A nanobody against a RelE/StbE family toxin

The target was an mRNA interferase toxin of the RelE/StbE family from Methanosarcinales, with this sequence: MYALFITNKVKKEIKKVPKQPLNRIYEAIESLKKEPRPKGALKIKGNEGYRLRVGDYRILYAVNDHDQVVYIYRVKSRGAVYK

The starting nanobody, numbered sequentially rather than by an antibody scheme, was: QVQLVESGGGVVQPGRSLRLSCAASGSISSIVLMGWYRQAPGKQRELVASINNDGDTTNYADSVKGRFTISRDNSKNTMYLQMNSLKPEDTAVYYCYAYTLRTFGRSNLESAAYWGQGTQVTVSS

The predicted pose of the binder on its target:
Amino acid sequence: MYALFITNKVKKEIKKVPKQPLNRIYEAIESLKKEPRPKGALKIKGNEGYRLRVGDYRILYAVNDHDQVVYIYRVKSRGAVYK
Amino acid sequence: QVQLVESGGGVVQPGRSLRLSCAASGSISSIVLMGWYRQAPGKQRELVASINNDGDTTNYADSVKGRFTISRDNSKNTMYLQMNSLKPEDTAVYYCYAYTLRTFGRSNLESAAYWGQGTQVTVSS
Repeated sequence: MYALFITNKVKKEIKKVPKQPLNRIYEAIESLKKEPRPKGALKIKGNEGYRLRVGDYRILYAVNDHDQVVYIYRVKSRGAVYK
Repeated sequence: QVQLVESGGGVVQPGRSLRLSCAASGSISSIVLMGWYRQAPGKQRELVASINNDGDTTNYADSVKGRFTISRDNSKNTMYLQMNSLKPEDTAVYYCYAYTLRTFGRSNLESAAYWGQGTQVTVSS
């Protein structure tokens, strides 16, 4: 199982997320410990890791297989505004 | 362009303690994870412990859990490894290492991390 590292920046970003999407984000992040490259994860250019969509949010993370670490460095909303 | 310098190694009897230090300099704001690997003669380099930038998340190899504690002092840009209850099996060269986000995902360990020079720890009666 991979160790999970979350930055203080991500901890602050998560506080702004409403409860329901936050629960789904936590579940997705927890699942990365068992499978750090799930089917829905898209690789980011430049070896900066992966992007995983969870509803209206994207989780940006990196994977180190040597240390077996998943490093979560951003949780972003898509920023889209709909009527 | 991260430089790492270890200190604190030595020869001790089984059951005793040592504290290793690793001073970081250069582009240290780019570091996302630091830690220690060790290599015993004739063996592969193995992870010992790692710590994030904030110092609040740690990871340990099973063989050292409960005996070793990793910590950092960001005011001094220095990471520590407190090694208690040392065993002959802990005899190795201990290397400080650091990952940046850019290098974190590289498949080759030697290029994925910046490395210190290593410090010898010998546990022997």

The site lay mainly on the target's strands, where Phe5, Ala62, Val69, Tyr71 and Tyr73 offered nonpolar surface. Around them stood polar residues, with Asn8 and Lys11 in a helix and Asn64, His66 and Asp67 along a strand and its adjoining loop. The binder's CDR1 and CDR2 covered Phe5 and its neighbours, CDR3 reached from Tyr73 to His66, and framework residues Tyr37 and Leu47 met the target's Asp67. All structures and binding outcomes here were computed, and none was measured.

The first trial made L109M and A112K in CDR3. The model suggested that they left affinity far lower than before. The binder's Leu109 had rested against the target's His66, which Ala112 only grazed. The variant could not be placed reliably, so its contacts were unknown. A positive charge near the histidine or a more flexible partner for its ring may have been responsible.

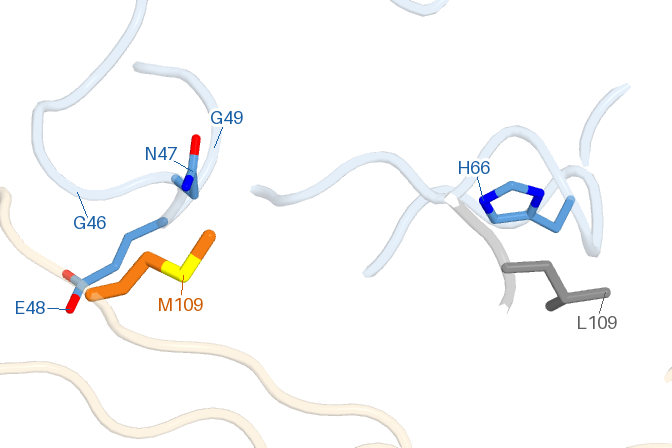
L109M near the target's His66 and Glu48, with the old side chain gray, the new one orange and target residues blue. Here and below, any dashes link polar atoms that lie close in one sampled model; the description keeps to bonds found in a majority of the models.

With L33V in CDR1 and T58V in CDR2, the predicted verdict was essentially no change. The shorter Val33 kept its contact with the target's Phe5 and exchanged Val69 for Tyr71, while position 58 still hardly reached Phe5. The binder's Asn59 gained a hydrogen bond to the backbone of the target's Asp67, but its Tyr37 stopped packing against that residue. Gains and losses apparently balanced, and neither edit was kept.

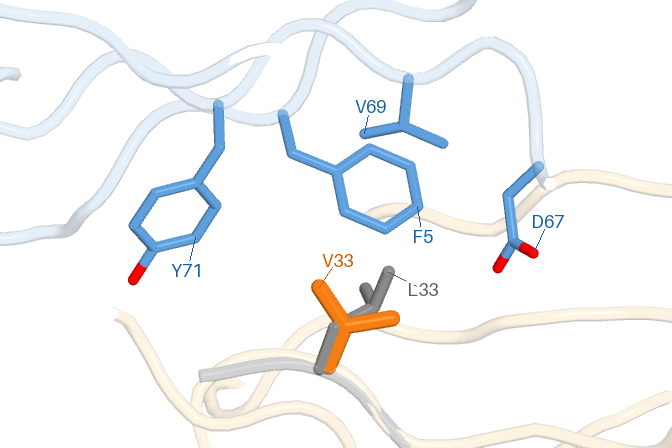
L33V with the target's Phe5, Val69 and Tyr71.

Predicted affinity after N52D and F104Y stood far below that of the best design so far. In CDR2, Asn52 had lain against the target's Phe5. In CDR3, Phe104 had covered the target's Ala62, Val63, Asn64, Val69 and Tyr71. No dependable pose emerged. Each edit put a charge or hydroxyl against largely nonpolar surface, where shedding water could have been costly.

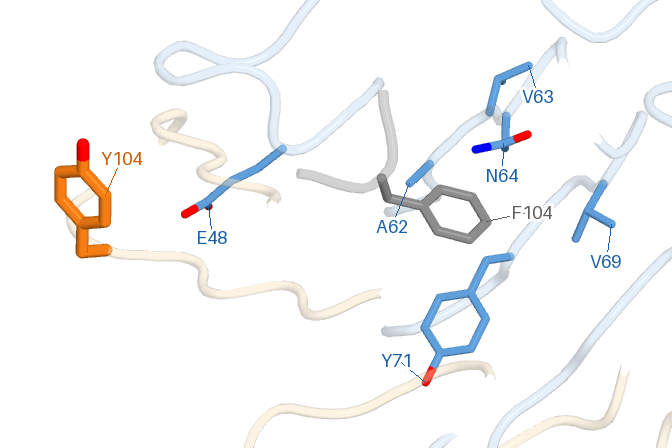
F104Y with the target's Ala62, Asn64, Val69 and Tyr71.

The Y97W and F104Y variant was modelled as a much worse binder than the best design so far. Tyr97 of CDR3 had hydrogen-bonded to the target's Asp67, and tryptophan replaced its hydroxyl with a broader ring system. The binding geometry was unresolved. Tyrosine at 104 had now featured in two setbacks, which made it suspect without isolating its effect.

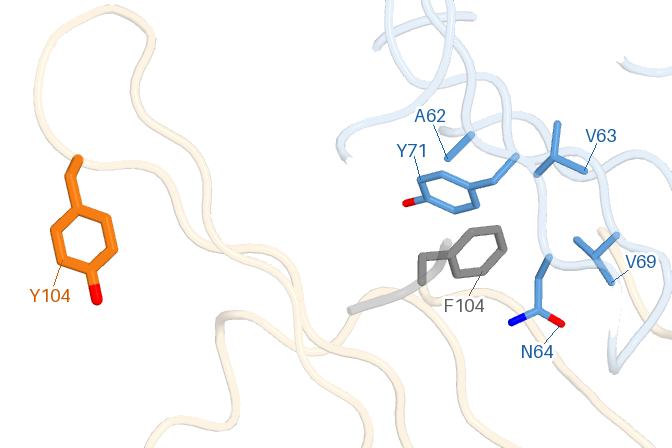
F104Y beside the target's Val63, Val69 and Tyr71.

The model suggested that V32N and S50N sharply lowered affinity. Val32 of CDR1 had packed against the target's Tyr71, and Ser50 of CDR2 had sat just within reach of its Phe5 and Asp67. With no trustworthy complex to inspect, one could only infer that an amide suited the aromatic surface less than valine did, or crowded the space serine had occupied.

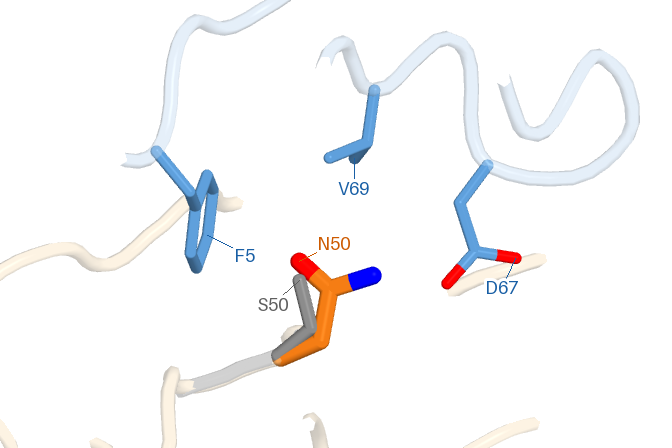
S50N with the target's Phe5, Asp67 and Val69.

When D54H and Y97W were introduced, the computed verdict was severe impairment. Asp54 of CDR2 had hydrogen-bonded to both the side chain and backbone of the target's Asn8, and Tyr97 to its Asp67. Both edits put larger groups at short-range polar contacts and may have disturbed their spacing, although the model settled on no pose.

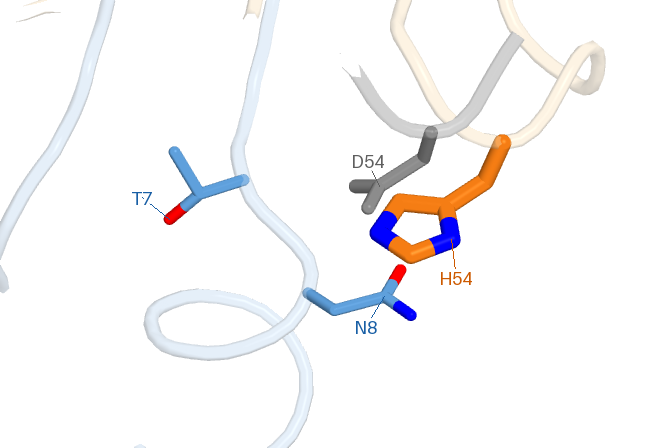
D54H with the target's Thr7 and Asn8.

Expected affinity after R102L and F104R fell well short of the best design so far. These CDR3 edits removed a charge from position 102, which had brushed the target's Asn47, and placed one where Phe104 had covered Ala62 and Val69. The variant's position on the target was uncertain, but burying arginine on that patch was a plausible penalty.

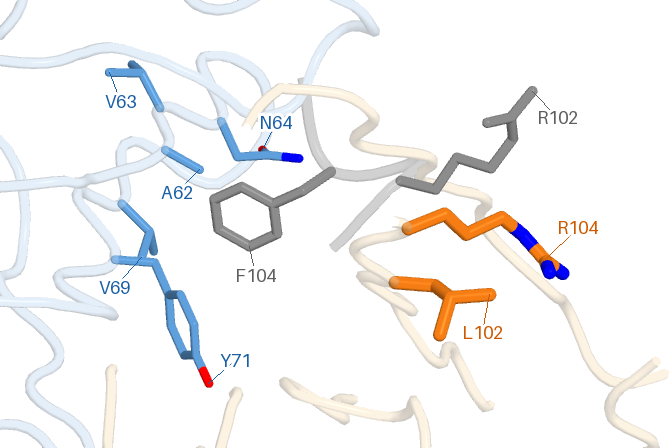
F104R and R102L, shown with the target's Ala62, Val69 and Tyr71.

The Y99E and F104L variant was predicted to bind far more weakly than the best design so far. Tyr99 of CDR3 had both packed against and hydrogen-bonded to the target's Asn64 and Asp67. Glutamate removed the ring and might have repelled Asp67, while leucine kept position 104 nonpolar but changed its shape. No reliable structure was available to apportion the loss.

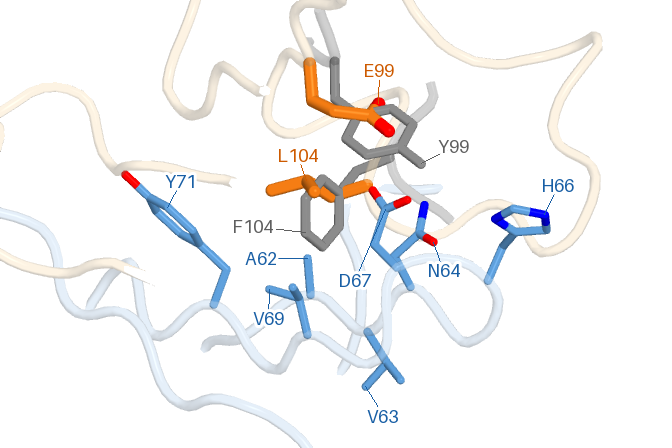
F104L and Y99E with the target's Asn64, Asp67, Val69 and Tyr71.

The model suggested that Y97F and F104M left affinity higher than before. Phe97 gave up the hydrogen bond to the target's Asp67 and scarcely touched it. Met104 retained packing on the target's Ala62 and Tyr71 and the backbone hydrogen bond to Asn64, but no longer packed against Val63, Asn64 or Val69. Elsewhere, the binder's Leu33 gained contact with Tyr71 and its Leu101 with Glu48. The flexible methionine may have let neighbouring residues settle, though the direct contacts alone did not explain the gain. Both edits were carried forward.

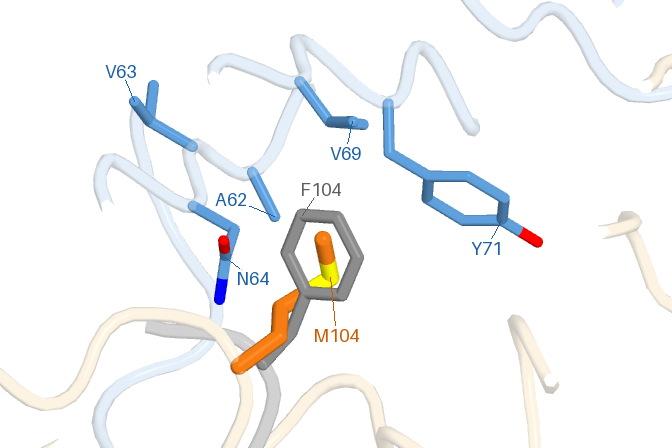
F104M with the target's Ala62, Asn64 and Tyr71.

With N52L and N59R added in CDR2, the predicted verdict was a large loss. Both asparagines had lain against the target's Phe5, and the variant had no credible pose. Leucine was chemically reasonable beside an aromatic ring, so its shape, or the length and charge of arginine, may have been the obstacle.

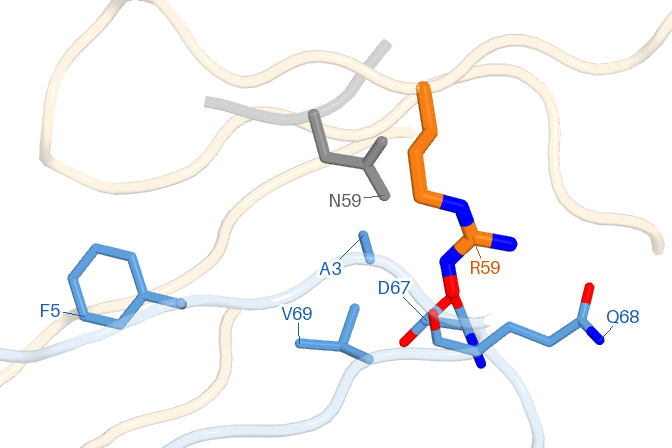
N59R with the target's Ala3, Phe5 and Asp67.

Modelled affinity after S50T and N52Y stood far below that of the best design so far. Both edits added bulk next to the target's Phe5, which the binder's Ser50 had skimmed and its Asn52 had packed against. Crowding was a possible cause, but the complex was too uncertain to show it.

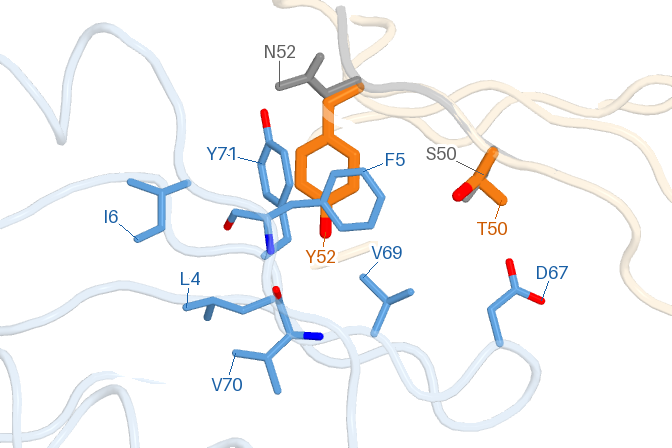
N52Y and S50T with the target's Phe5, Ile6 and Tyr71.

The N52I and D54S variant was predicted to be a better binder than the best design so far. Where Asn52 had met only the target's Phe5, Ile52 also packed against Ile6, Thr7 and Tyr71. Ser54 lost the side-chain contacts with the target's Asn8 but formed a hydrogen bond with it from backbone to backbone. A compact, branched hydrophobe seemed to fill this surface well, perhaps helped by the smaller, uncharged neighbour. The two shared the credit, and both were kept.

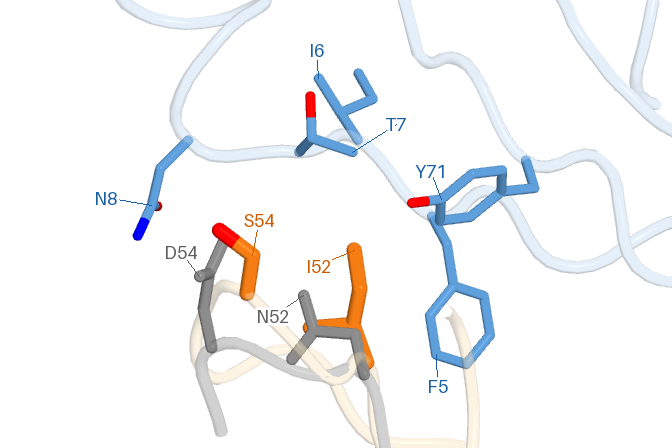
N52I and D54S with the target's Phe5, Ile6, Thr7, Asn8 and Tyr71.

The model suggested that D56I and T57V in CDR2 greatly reduced affinity. The binder's Asp56, initially salt-bridged to the target's Lys11, by now only approached it, while Thr57 lay against Phe5. No firm pose resulted, and the earlier contacts offered little explanation. The polar groups may have helped shape the loop or keep it solvated.

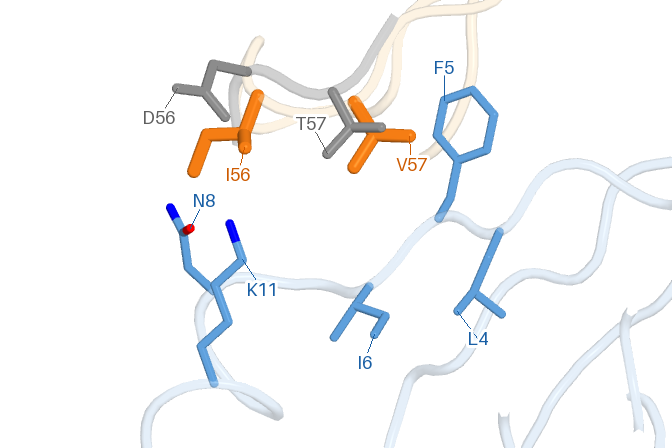
T57V and D56I with the target's Phe5 and Lys11.

When I51D and S107N were introduced, the expected verdict was heavy impairment. Ile51 of CDR2 had hardly contacted the target's Phe5, and Ser107 of CDR3 had bonded to His66 through its backbone. The variant could not be positioned with confidence. Isoleucine here usually faces a nanobody's core, so a charge may have unsettled the fold.

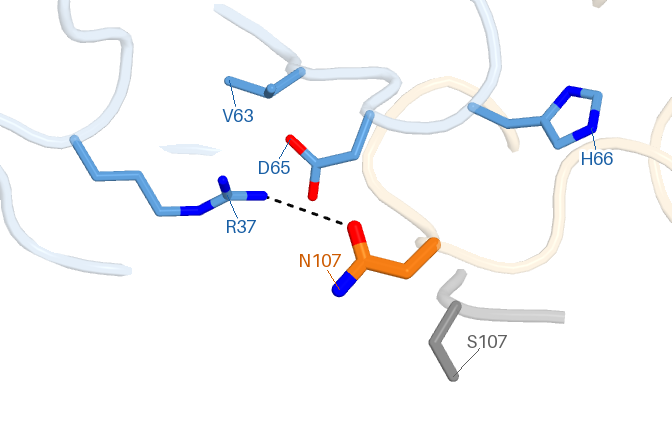
S107N with the target's Asp65 and His66.

Computed affinity after S54R and T58R lay far beneath that of the best design so far. The binder's Ser54 had held its backbone against the target's Asn8, and Thr58 had been marginal to Phe5. The pose was undetermined. Long positive side chains may have fitted poorly in a loop that passed near the target's Lys11.

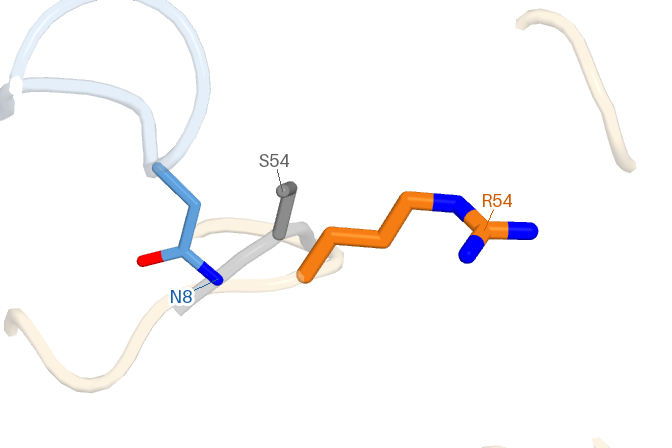
S54R with the target's Asn8.

The L33A and I52N variant was predicted to be a far poorer binder than the best design so far. The binder's Leu33 and Ile52 had both packed against the target's Phe5 and Tyr71. Shortening one and returning the other to asparagine probably stripped nonpolar cover from these rings, though no convincing complex was obtained.

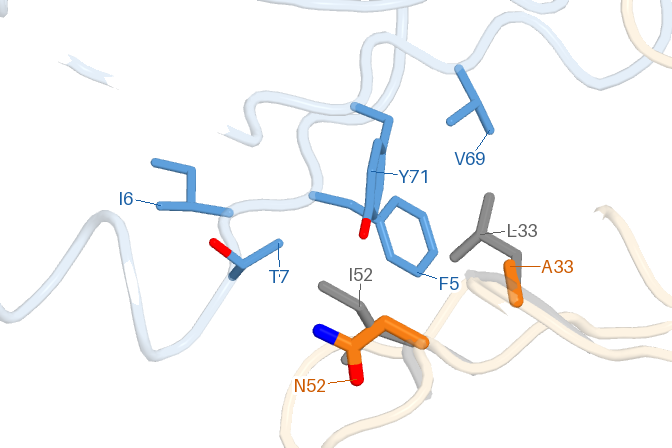
I52N and L33A with the target's Phe5, Ile6, Thr7 and Tyr71.

The model suggested that L33F and Y99W left affinity much lower. Phenylalanine enlarged the side chain facing the target's Phe5 and Tyr71, while tryptophan removed the hydroxyl available to its Asn64 and Asp67. The variant lacked a reliable pose, and either larger ring may have overfilled its space.

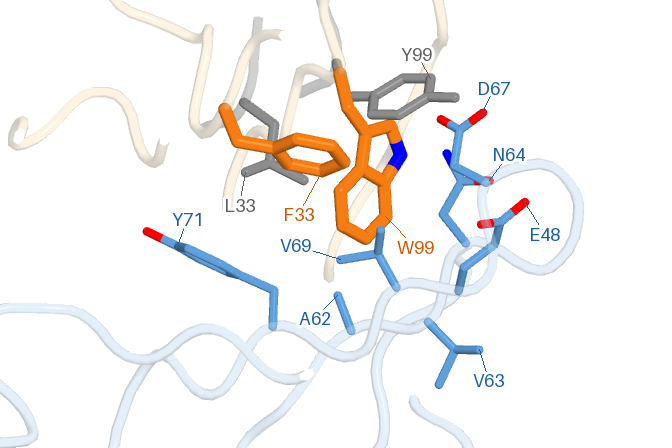
Y99W and L33F with the target's Asn64, Asp67 and Tyr71.

With L33H and G55R, the predicted verdict was again a steep decline. Histidine put a polar ring where leucine had met the target's Phe5 and Tyr71. Gly55 of CDR2 had only skirted the target's Asn8, but may have allowed a turn that arginine strained. The modelled complex was too doubtful to distinguish these causes.

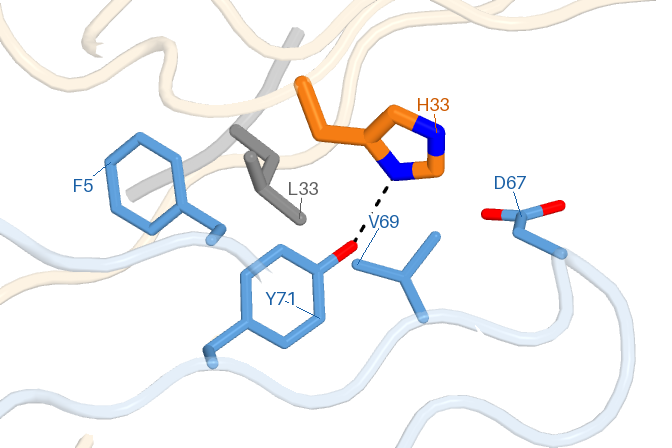
L33H with the target's Phe5, Val69 and Tyr71.

The best design overall carried N52I, D54S, Y97F and F104M. It was predicted to bind far better than the start, with a confidently modelled interface, and had this sequence: QVQLVESGGGVVQPGRSLRLSCAASGSISSIVLMGWYRQAPGKQRELVASIINSGDTTNYADSVKGRFTISRDNSKNTMYLQMNSLKPEDTAVYYCFAYTLRTMGRSNLESAAYWGQGTQVTVSS

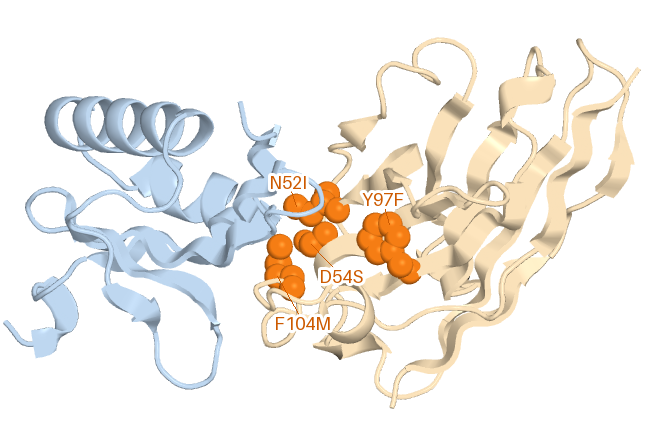
The whole final complex, with the target pale blue, the binder pale orange and the side chains that differ from the start as orange spheres.

Since every trial paired two edits, preferences at single positions remained inferences. The predictions favored moderately sized nonpolar side chains over the target's Phe5 and Tyr71, supplied by the binder's Val32, Leu33 and Ile52, with valine also tolerated at 33. Met104, alongside Phe97, suited the patch at the target's Ala62 and Tyr71, and the binder's Leu101 extended the cover to Tyr73.

Around this centre, the favored design used the binder's Tyr37 and Tyr99 to hydrogen-bond to the target's Asp67, with Tyr99 also reaching Asn64, and Arg102 to form a salt bridge with the target's Glu48. Backbone hydrogen bonds ran from the small Ser54 to the target's Asn8, from Met104 to Asn64, and from Ser107 and Leu109 to His66. The predictions disfavored variants that put charged or more polar groups on the nonpolar centre, larger rings at binder positions 33, 52, 97 or 99, or arginines in CDR2.